Student: How does a binder grip a site where greasy side chains sit among polar amides and exposed backbone? It has to cover the former while replacing the hydrogen bonds the latter make to water. My target is a TRAM domain-containing protein from Halobacteria.

Target sequence: MPSKPDSFDDLEPTETTTDDGGTDRIDLDPGQEVVGTITGLNLNAGYNGVVELDGRPMYLNNQLKNQIIAALVEGSTMGVRMSEDTETFENDDGEEQEYHPKEARFDR

Starting minibinder: SLSLKEEFRITLRRINRRYEGRGERSPEAQRIYNDALNIYLNEVIRVLREAKGSTEEARERLRRAARRAREYFERKYAELERAQQ

Here is the predicted structure of the unmutated complex.
């Protein structure tokens, strides 16, 4: 499986949907993708950690954190895509909630 | 080439297994565990980016970083346990 699929390389994310603090923070909207070289990691930043891609910080969720920890030895390039589709889970009240899953792929 | 990446993966699993149970005991312990991982994982990131030296040099840097992470964790965790008595 190639680590840099064409669909990731065909997307150029825009940085206009969240502009908090005027930083170079990576904030993906559904359907956006980012690809970059991992340049840093701080597991105590934010709720689940922060990774830097080409020096730009991106907040992690628990799934991405675990994927990065498991895959760091595979390569230094990470692409992340947030799905346009949603998945559901059942909360403690028995209600279905939706979220946009994120997927990471790494260069071999 | 595969053996170096496998050694990194195996070393990461050993660090995670060694510390994970202790880190889950409290929010403070989790932060100490995360800082130990930060020490090791950022050296892995640096080694992979630099692409310098032999496989043996990379392995030795990894071993030193794992030792620093272990020493950090054990010292800070012992300090935490004493403060909680």
């Amino acid at each position: 499986m190639p680590s840099k699929p064409d669909s990731f390389d065909d997307l150029e994310p825009t940085e206009t949907t969240t502009d908090d603090g005027g930083t170079d923070r990576i904030d993906l909207d559904p359907g956006q993708e980012v690809v970059g070289t991992i340049t840093g990691l701080n597991l105590n930043a934010g709720y689940n950690g922060v990774v830097e891609l080409d020096g730009r910080p991106m907040y992690l969720n628990n799934q991405l954190k675990n994927q990065i920890i498991a895959a760091l030895v595979e390569g230094s390039t990470m692409g992340v895509r947030m799905s346009e589709d949603t998945e559901t889970f059942e909360n403690d009240d028995g209600e279905e909630q939706e979220y946009h899953p994120k997927e990471a792929r790494f260069d071999r | 080439s595969l053996s170096l990446k496998e050694e990194f993966r195996i070393t990461l699993r050993r660090i995670n297994r060694r510390y994970e149970g202790r880190g889950e005991r409290s929010p403070e312990a989790q932060r100490i565990y995360n800082d130990a991982l930060n020490i090791y994982l950022n050296e892995v990131i640096r080694v992979l980016r630099e692409a310098k030296g032999s496989t043996e040099e990379a392995r030795e840097r990894l071993r030193r970083a794992a030792r620093r992470a272990r020493e950090y964790f054990e010292r800070k965790y012992a300090e935490l346990e004493r403060a909680q008595q």

Tutor: The structures and binding outcomes we discuss are all predictions, with no affinity measurements behind them. The binder's second helix runs along target residues 38 to 44, offering L37, L41 and I45 for packing and N34, D35, N38 and N42 for hydrogen bonds. Its first helix sets K5, F8 and R9 against V73, in a target helix. This is our first working design.

Student: What is the expected outcome of F8Y/R31L/N38Q/L48Q relative to it?

Tutor: Likely much impaired, with no reliable bound arrangement. In the working design, binder N38 hydrogen-bonds to target N42 and the backbone of target L43. Glutamine keeps the amide but adds a carbon, which may misplace it. Binder F8 and R31 also touch the target, so the blame cannot be assigned.

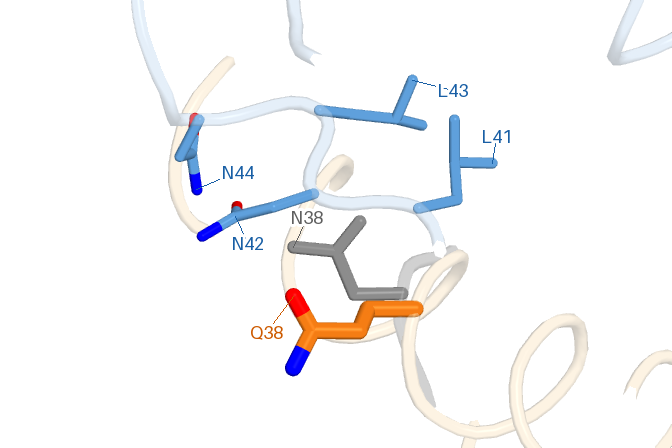
N38Q overlaid on the earlier pose, with the old side chain gray, the new one orange, and target L41, N42, L43 and N44 blue. The close-ups each come from a single predicted structure, whose polar contacts are dashed; the discussion ignores those that don't recur across predictions.

Student: How does L37Q/L41F stack up against the working design?

Tutor: Far behind it in predicted binding. Binder L37 rests on target L43, and binder L41 on target L41 and L72. The variant has no dependable placement, but I suspect that glutamine is too polar for this leucine patch, that phenylalanine is too bulky, or both.

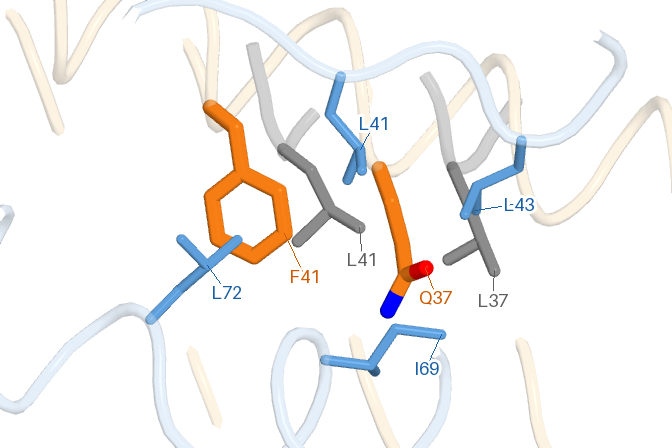
L37Q/L41F overlaid on the earlier pose, near target L41, L43, I69 and L72.

Student: I need a binder at least as good as the working design. Does N34D/I45L clear that bar?

Tutor: No, it is predicted to fall far short, and its position becomes uncertain. Binder N34 hydrogen-bonds to target N44, while binder I45 nestles among target I38, T39, G40 and L72. Aspartate trades a hydrogen-bond donor for a charge, and leucine moves a branch point. Either could spoil the fit.

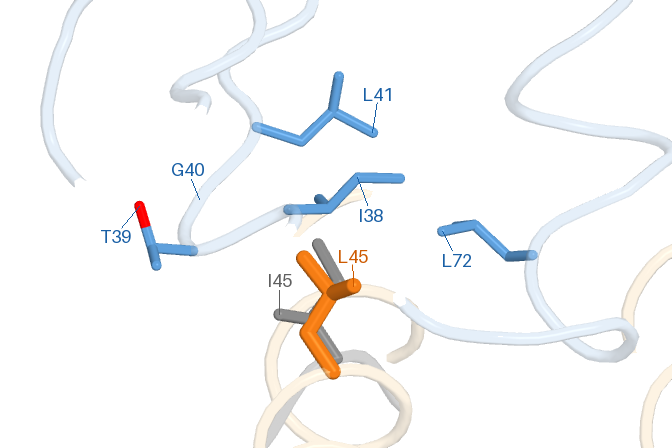
I45L overlaid on the earlier pose, near target I38, T39, G40 and L72.

Student: Before I put N38S on the order sheet, does it hurt binding?

Tutor: Yes, predicted binding suffers badly, and no convincing complex emerges. This trial isolates binder N38. Serine is polar too, but probably too short to reach target N42 and the L43 backbone as the amide does.

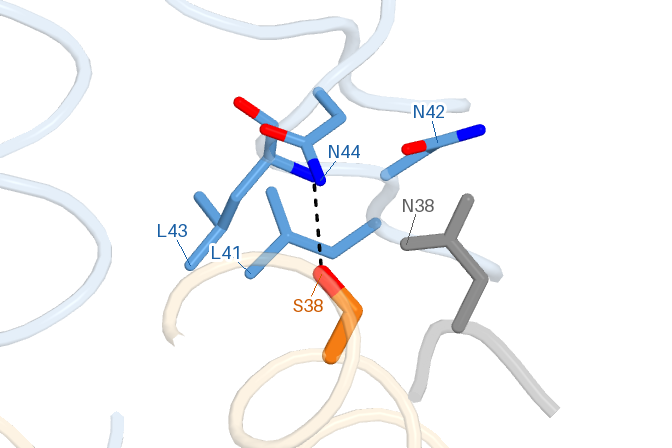
N38S beside target L41, N42, L43 and N44.

Student: Tell me if K5R/I10A/N16R/N34D compromises binding.

Tutor: Yes, severely, according to the prediction. Binder K5 lies against target V73 and E74 and bonds to the E74 backbone, whereas binder I10 and N16 have no lasting contact. The new contacts cannot be read reliably. N34D appears in another large loss, casting suspicion on a charge beside target N44 without proving it responsible.

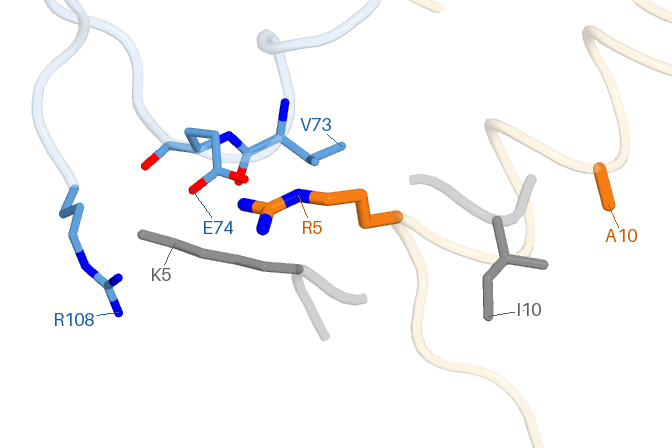
K5R/I10A overlaid on the earlier pose, with target V73, E74 and R108.

Student: Describe the binding consequence of F8Q/R31Y/L41N/I45M.

Tutor: Decline, and a steep predicted one, with no settled binding mode. Binder F8 and L41 cover target V73, L41 and L72, and polar amides are plausibly poor replacements. The substitutions at binder R31 and I45 alter further contacts, so the causes stay entangled.

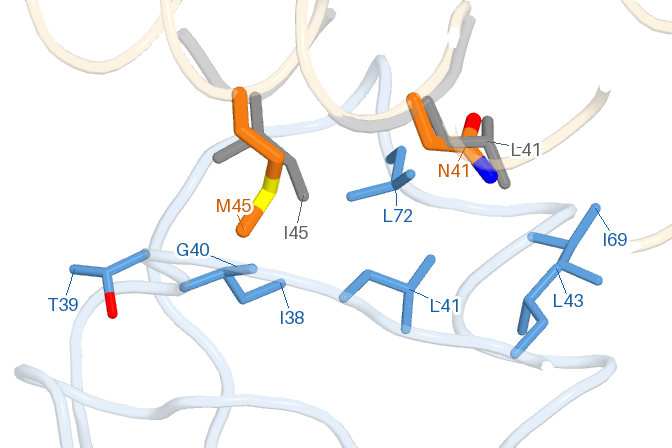
L41N/I45M overlaid on the earlier pose, near target I38, G40, L41 and L72.

Student: What should I expect from R9V/V44T?

Tutor: Binding likely comparable to the working design, which stays. Binder position 9 loses its contact with target V73, and threonine at binder 44 grazes target L72 just as the similarly shaped valine does. The arginine's packing seems dispensable here.

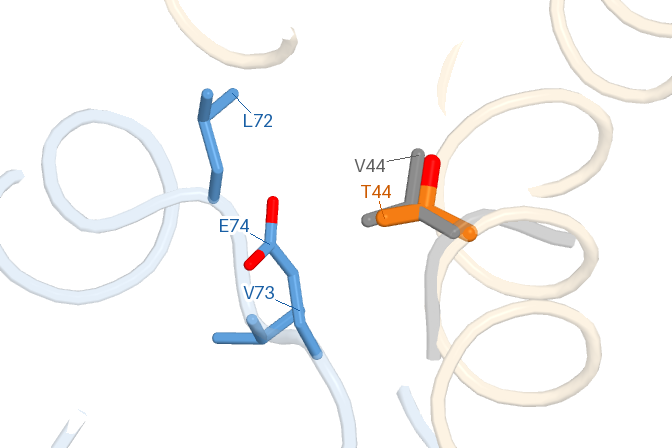
V44T beside target L72, V73 and E74.

Student: Where does L12Q/D35E/L41M/L48T stand against the working design?

Tutor: Roughly level in the prediction, so it is not kept. Binder Q12 gains packing and a backbone hydrogen bond at target I69, and binder T48 meets target E74 and G75. However, binder E35 loses the bond to target N44. Flexible binder M41 keeps target L41 while trading L72 for I68. Gains and losses may cancel.

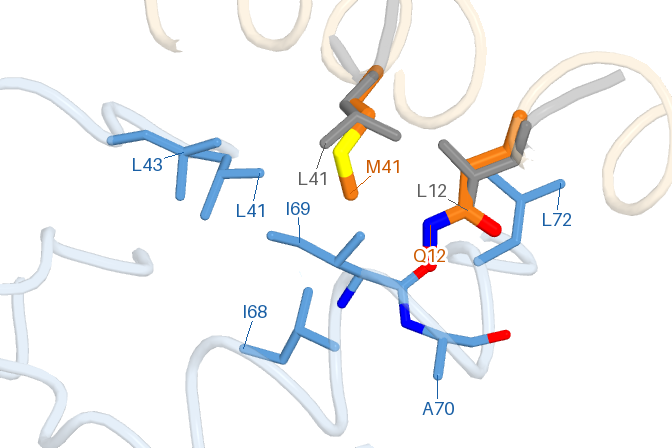
L12Q/L41M beside target L41, I68, I69 and L72.

Student: Is L4F at least as good as the working design?

Tutor: Yes, it matches it in computed binding, but does not replace it. Neither side chain at this first-helix position holds a contact with the target, which may be why the larger ring makes little difference.

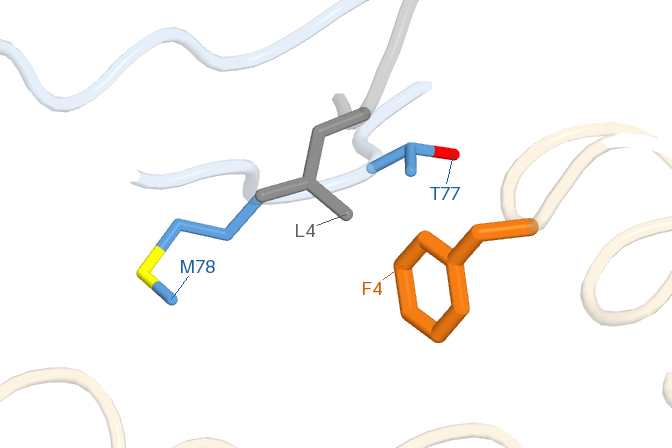
L4F with the old binder overlaid on the new pose, near target T77 and M78.

Student: Would ordering N16S/L48R cost me binding?

Tutor: No, it is actually predicted to help, and it becomes the working design. Binder L48, on the second helix, only brushes the target. Arginine there lies along target V73 and E74 and hydrogen-bonds to the L72 and V73 backbone. Carbonyls near a helix end often lack partners, which would suit a long, positive donor. Binder 16 stays out of contact, so L48R is the likelier cause, though it is not isolated.

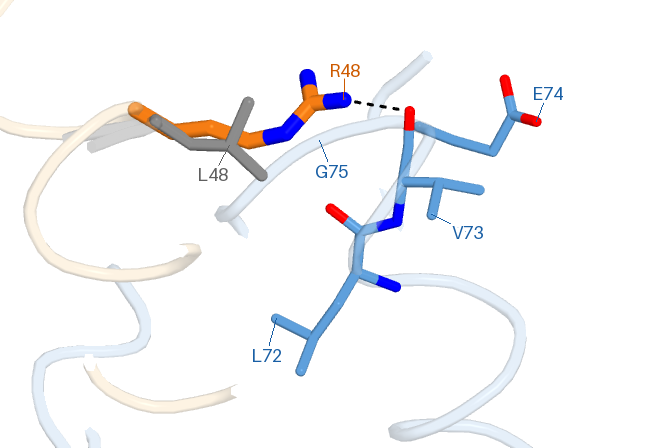
L48R with the old binder overlaid on the new pose, near target L72, V73, E74 and G75.

Student: Does E43D/I45L/R46K/R49H compromise binding?

Tutor: Yes, modelled binding is heavily compromised, and the binder shifts. Its L45 lacks isoleucine's contact with target T39, and its H49 swaps packing on T39 for a bond to the target I38 backbone. Binder K5 loses packing on target E74, while binder N38 gains some on target L43. Binder 43 and 46 remain off the interface. I45L is again a suspect, conservative as it looks.

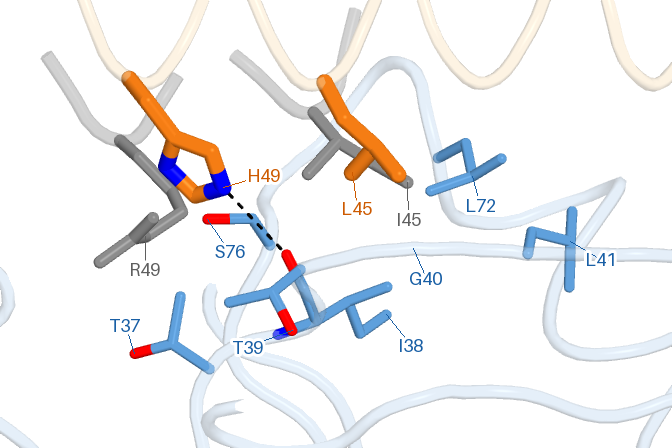
I45L/R49H beside target I38, T39, G40 and L72.

Student: Give me a verdict on I45F/R46H.

Tutor: Decline, predicted to be large, with no trustworthy complex. Binder R46 has no regular partner on the target, so I suspect position 45. A rigid ring may not fit where isoleucine lies close against target T39 and G40.

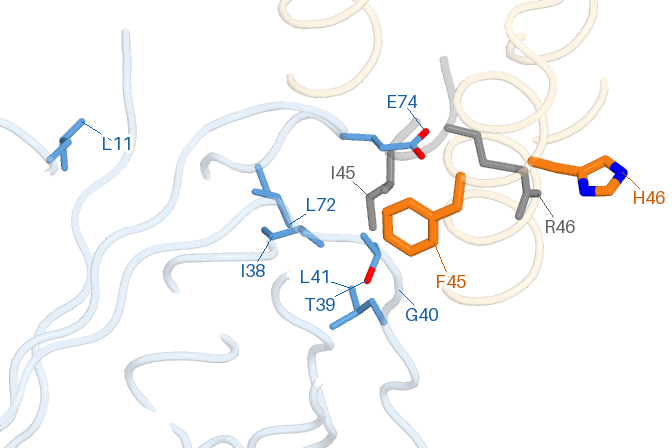
I45F/R46H beside target I38, T39, G40 and L72.

Student: What is the expected outcome of E24G?

Tutor: Likely comparable, leaving the working design unchanged. This binder loop position engages the target neither before nor after, and loops often accommodate glycine's flexibility.

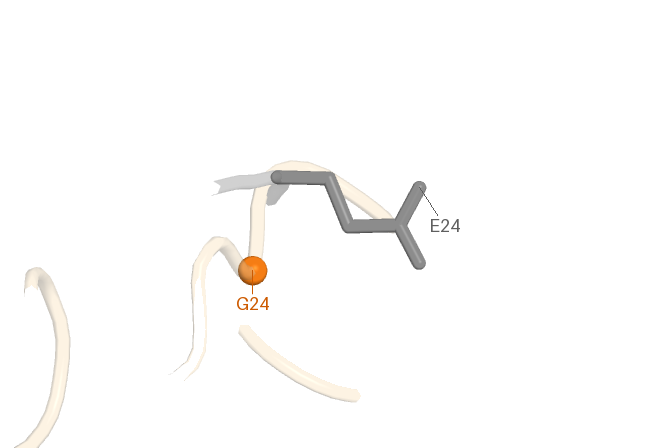
E24G, with no target residue close enough to be drawn.

Student: How does F8L/N38I/E43S/E57Q compare with the working design?

Tutor: It is predicted to trail far behind, without a clear bound position. Isoleucine cannot make binder N38's side-chain hydrogen bonds, which fits the result for serine. F8L also shrinks the cover over target V73 and could contribute. Binder E43 and E57 have no stable target contacts to lose.

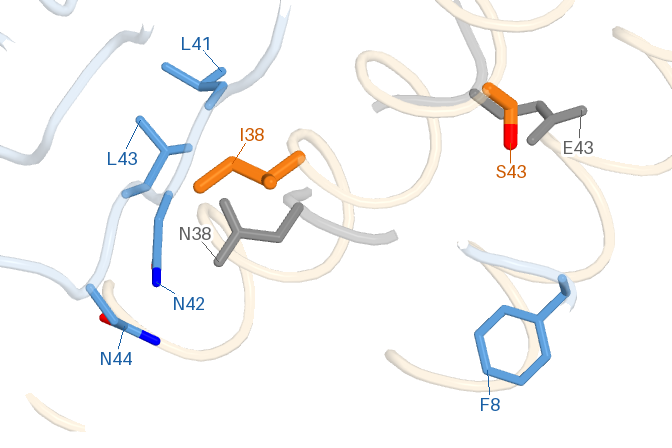
N38I/E43S overlaid on the earlier pose, near target L41, N42, L43 and N44.

Student: Does I45Y meet the bar set by the working design?

Tutor: No, its computed binding falls far short, and this time position 45 alone is responsible. There is no reliable complex to inspect, but tyrosine's ring and hydroxyl probably overfill the space that isoleucine occupies between the target's strand and its L72.

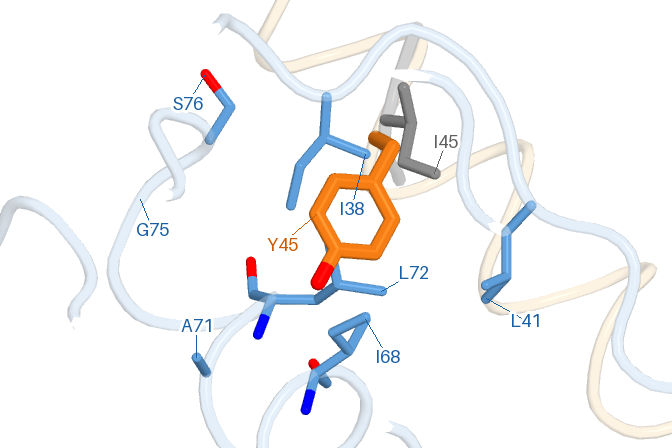
I45Y overlaid on the earlier pose, near target I38, L41, L72 and G75.

Student: Before I order D35G/I45Q, does it harm binding?

Tutor: Yes, expected binding suffers greatly, and the docking is unresolved. Glycine removes the binder side chain that bonds to target N44 and may loosen the helix. Glutamine brings a polar group to a spot bordered by target I38 and L72. Both are plausible costs.

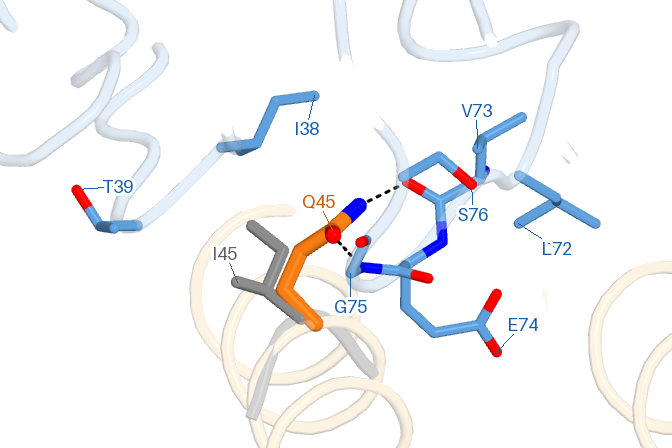
I45Q beside target I38, T39, L72 and V73.

Student: Tell me whether V44L compromises binding.

Tutor: It doesn't; it strengthens predicted binding and joins the working design. Binder V44 by now rests on target L72, and leucine keeps that contact, perhaps filling the space better and favoring the helix. Elsewhere, binder R9 gains a salt bridge with target E74, and binder R48 a bond to the target G75 backbone, so some benefit may be indirect.

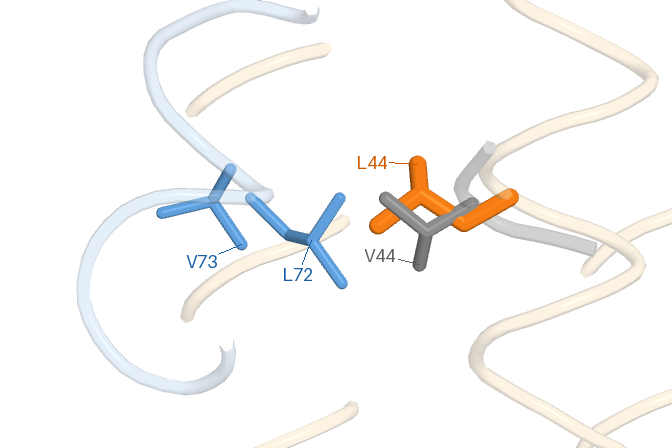
V44L beside target L72 and V73.

Student: What does L4F/I10L/I15L/R49P bring?

Tutor: Improvement, in the prediction, and all four substitutions are carried forward. Binder F4 now reaches target V73, and binder F8 regains its hold there. Binder K5 trades its packing and backbone bond at target E74 for a salt bridge, while binder K52 bonds to that backbone. Binder P49 gives up target T39, binder R48 loses its bond to target V73, and binder L10 and L15 stay out of contact. L4F alone looks neutral in the starting design, and proline usually strains helices, so no single substitution earns the credit.

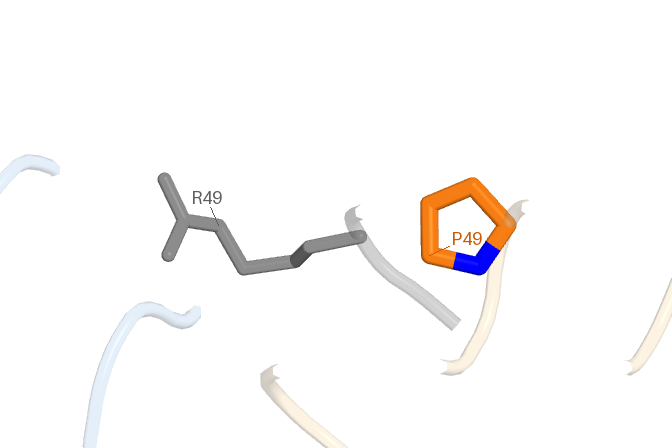
R49P with the old binder overlaid on the new pose and no target residue close enough to be drawn.

Student: What should I expect from K5T/R31D/L41V/L44I?

Tutor: Likely much impaired binding, with no credible placement, so the working design stands. Threonine cannot form binder K5's salt bridge, and R31D reverses a charge beside target N44. Valine and isoleucine branch near the backbone and may reach target L41 and L72 less well than the binder's leucines. Any of these could matter.

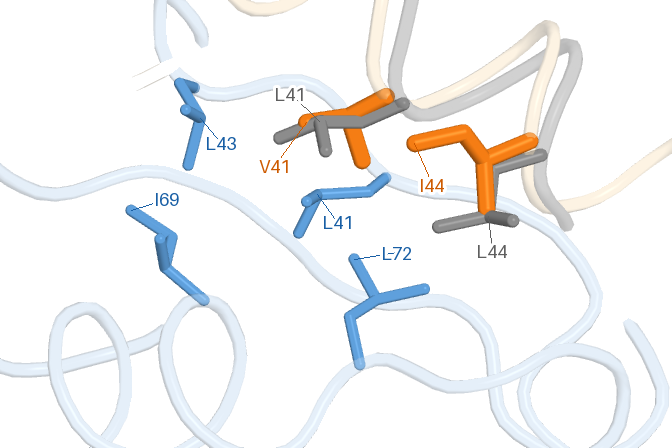
L41V/L44I beside target L41, L43, I69 and L72.

Student: Which design comes out best overall?

Tutor: The one carrying L4F/I10L/I15L/N16S/V44L/L48R/R49P. It is predicted to bind far better than the start, with a confidently modelled interface.

Final sequence: SLSFKEEFRLTLRRLSRRYEGRGERSPEAQRIYNDALNIYLNELIRVRPEAKGSTEEARERLRRAARRAREYFERKYAELERAQQ

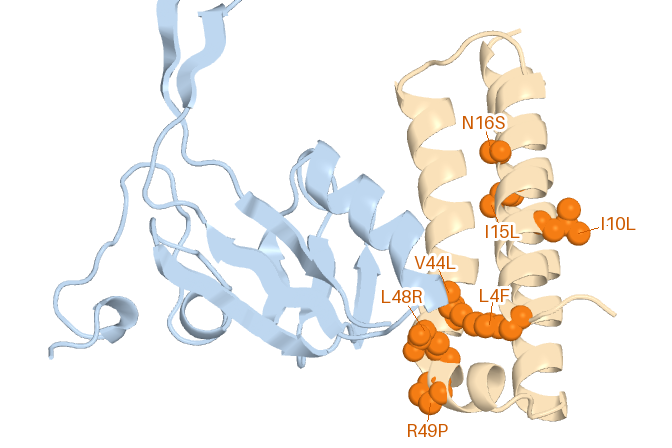
The final complex, with the target pale blue, the binder pale orange, and side chains that differ from the start as orange spheres.

Student: So what does this target want from a binder?

Tutor: The predictions favor a helix that pairs well-placed amides with closely fitting aliphatic side chains. The clearest cases are binder N38, bonding to target N42 and the L43 backbone, and binder I45, against target I38, T39, G40 and L72. Every variant that changes either fares far worse, although only N38S and I45Y are isolated.

Around them, the favored binder has leucines at 37, 41 and 44 over the target's leucines, with methionine at 41 tolerated in one combination. It keeps N34 and D35 facing target N44, and its own N42 on the target L41 backbone. At the end of the target's helix, it covers V73 with its F4 and F8, pairs E74 with its K5 and R9, and offers its R48 and K52 to exposed backbone, though the support for these comes mostly from combined substitutions.

The predictions argue against shortening binder 38 or removing its amide, and against rings or polar groups at binder 45, where even leucine is suspect. Less firmly, they discourage a negative charge at binder 34 and polar side chains over the target's leucine patch.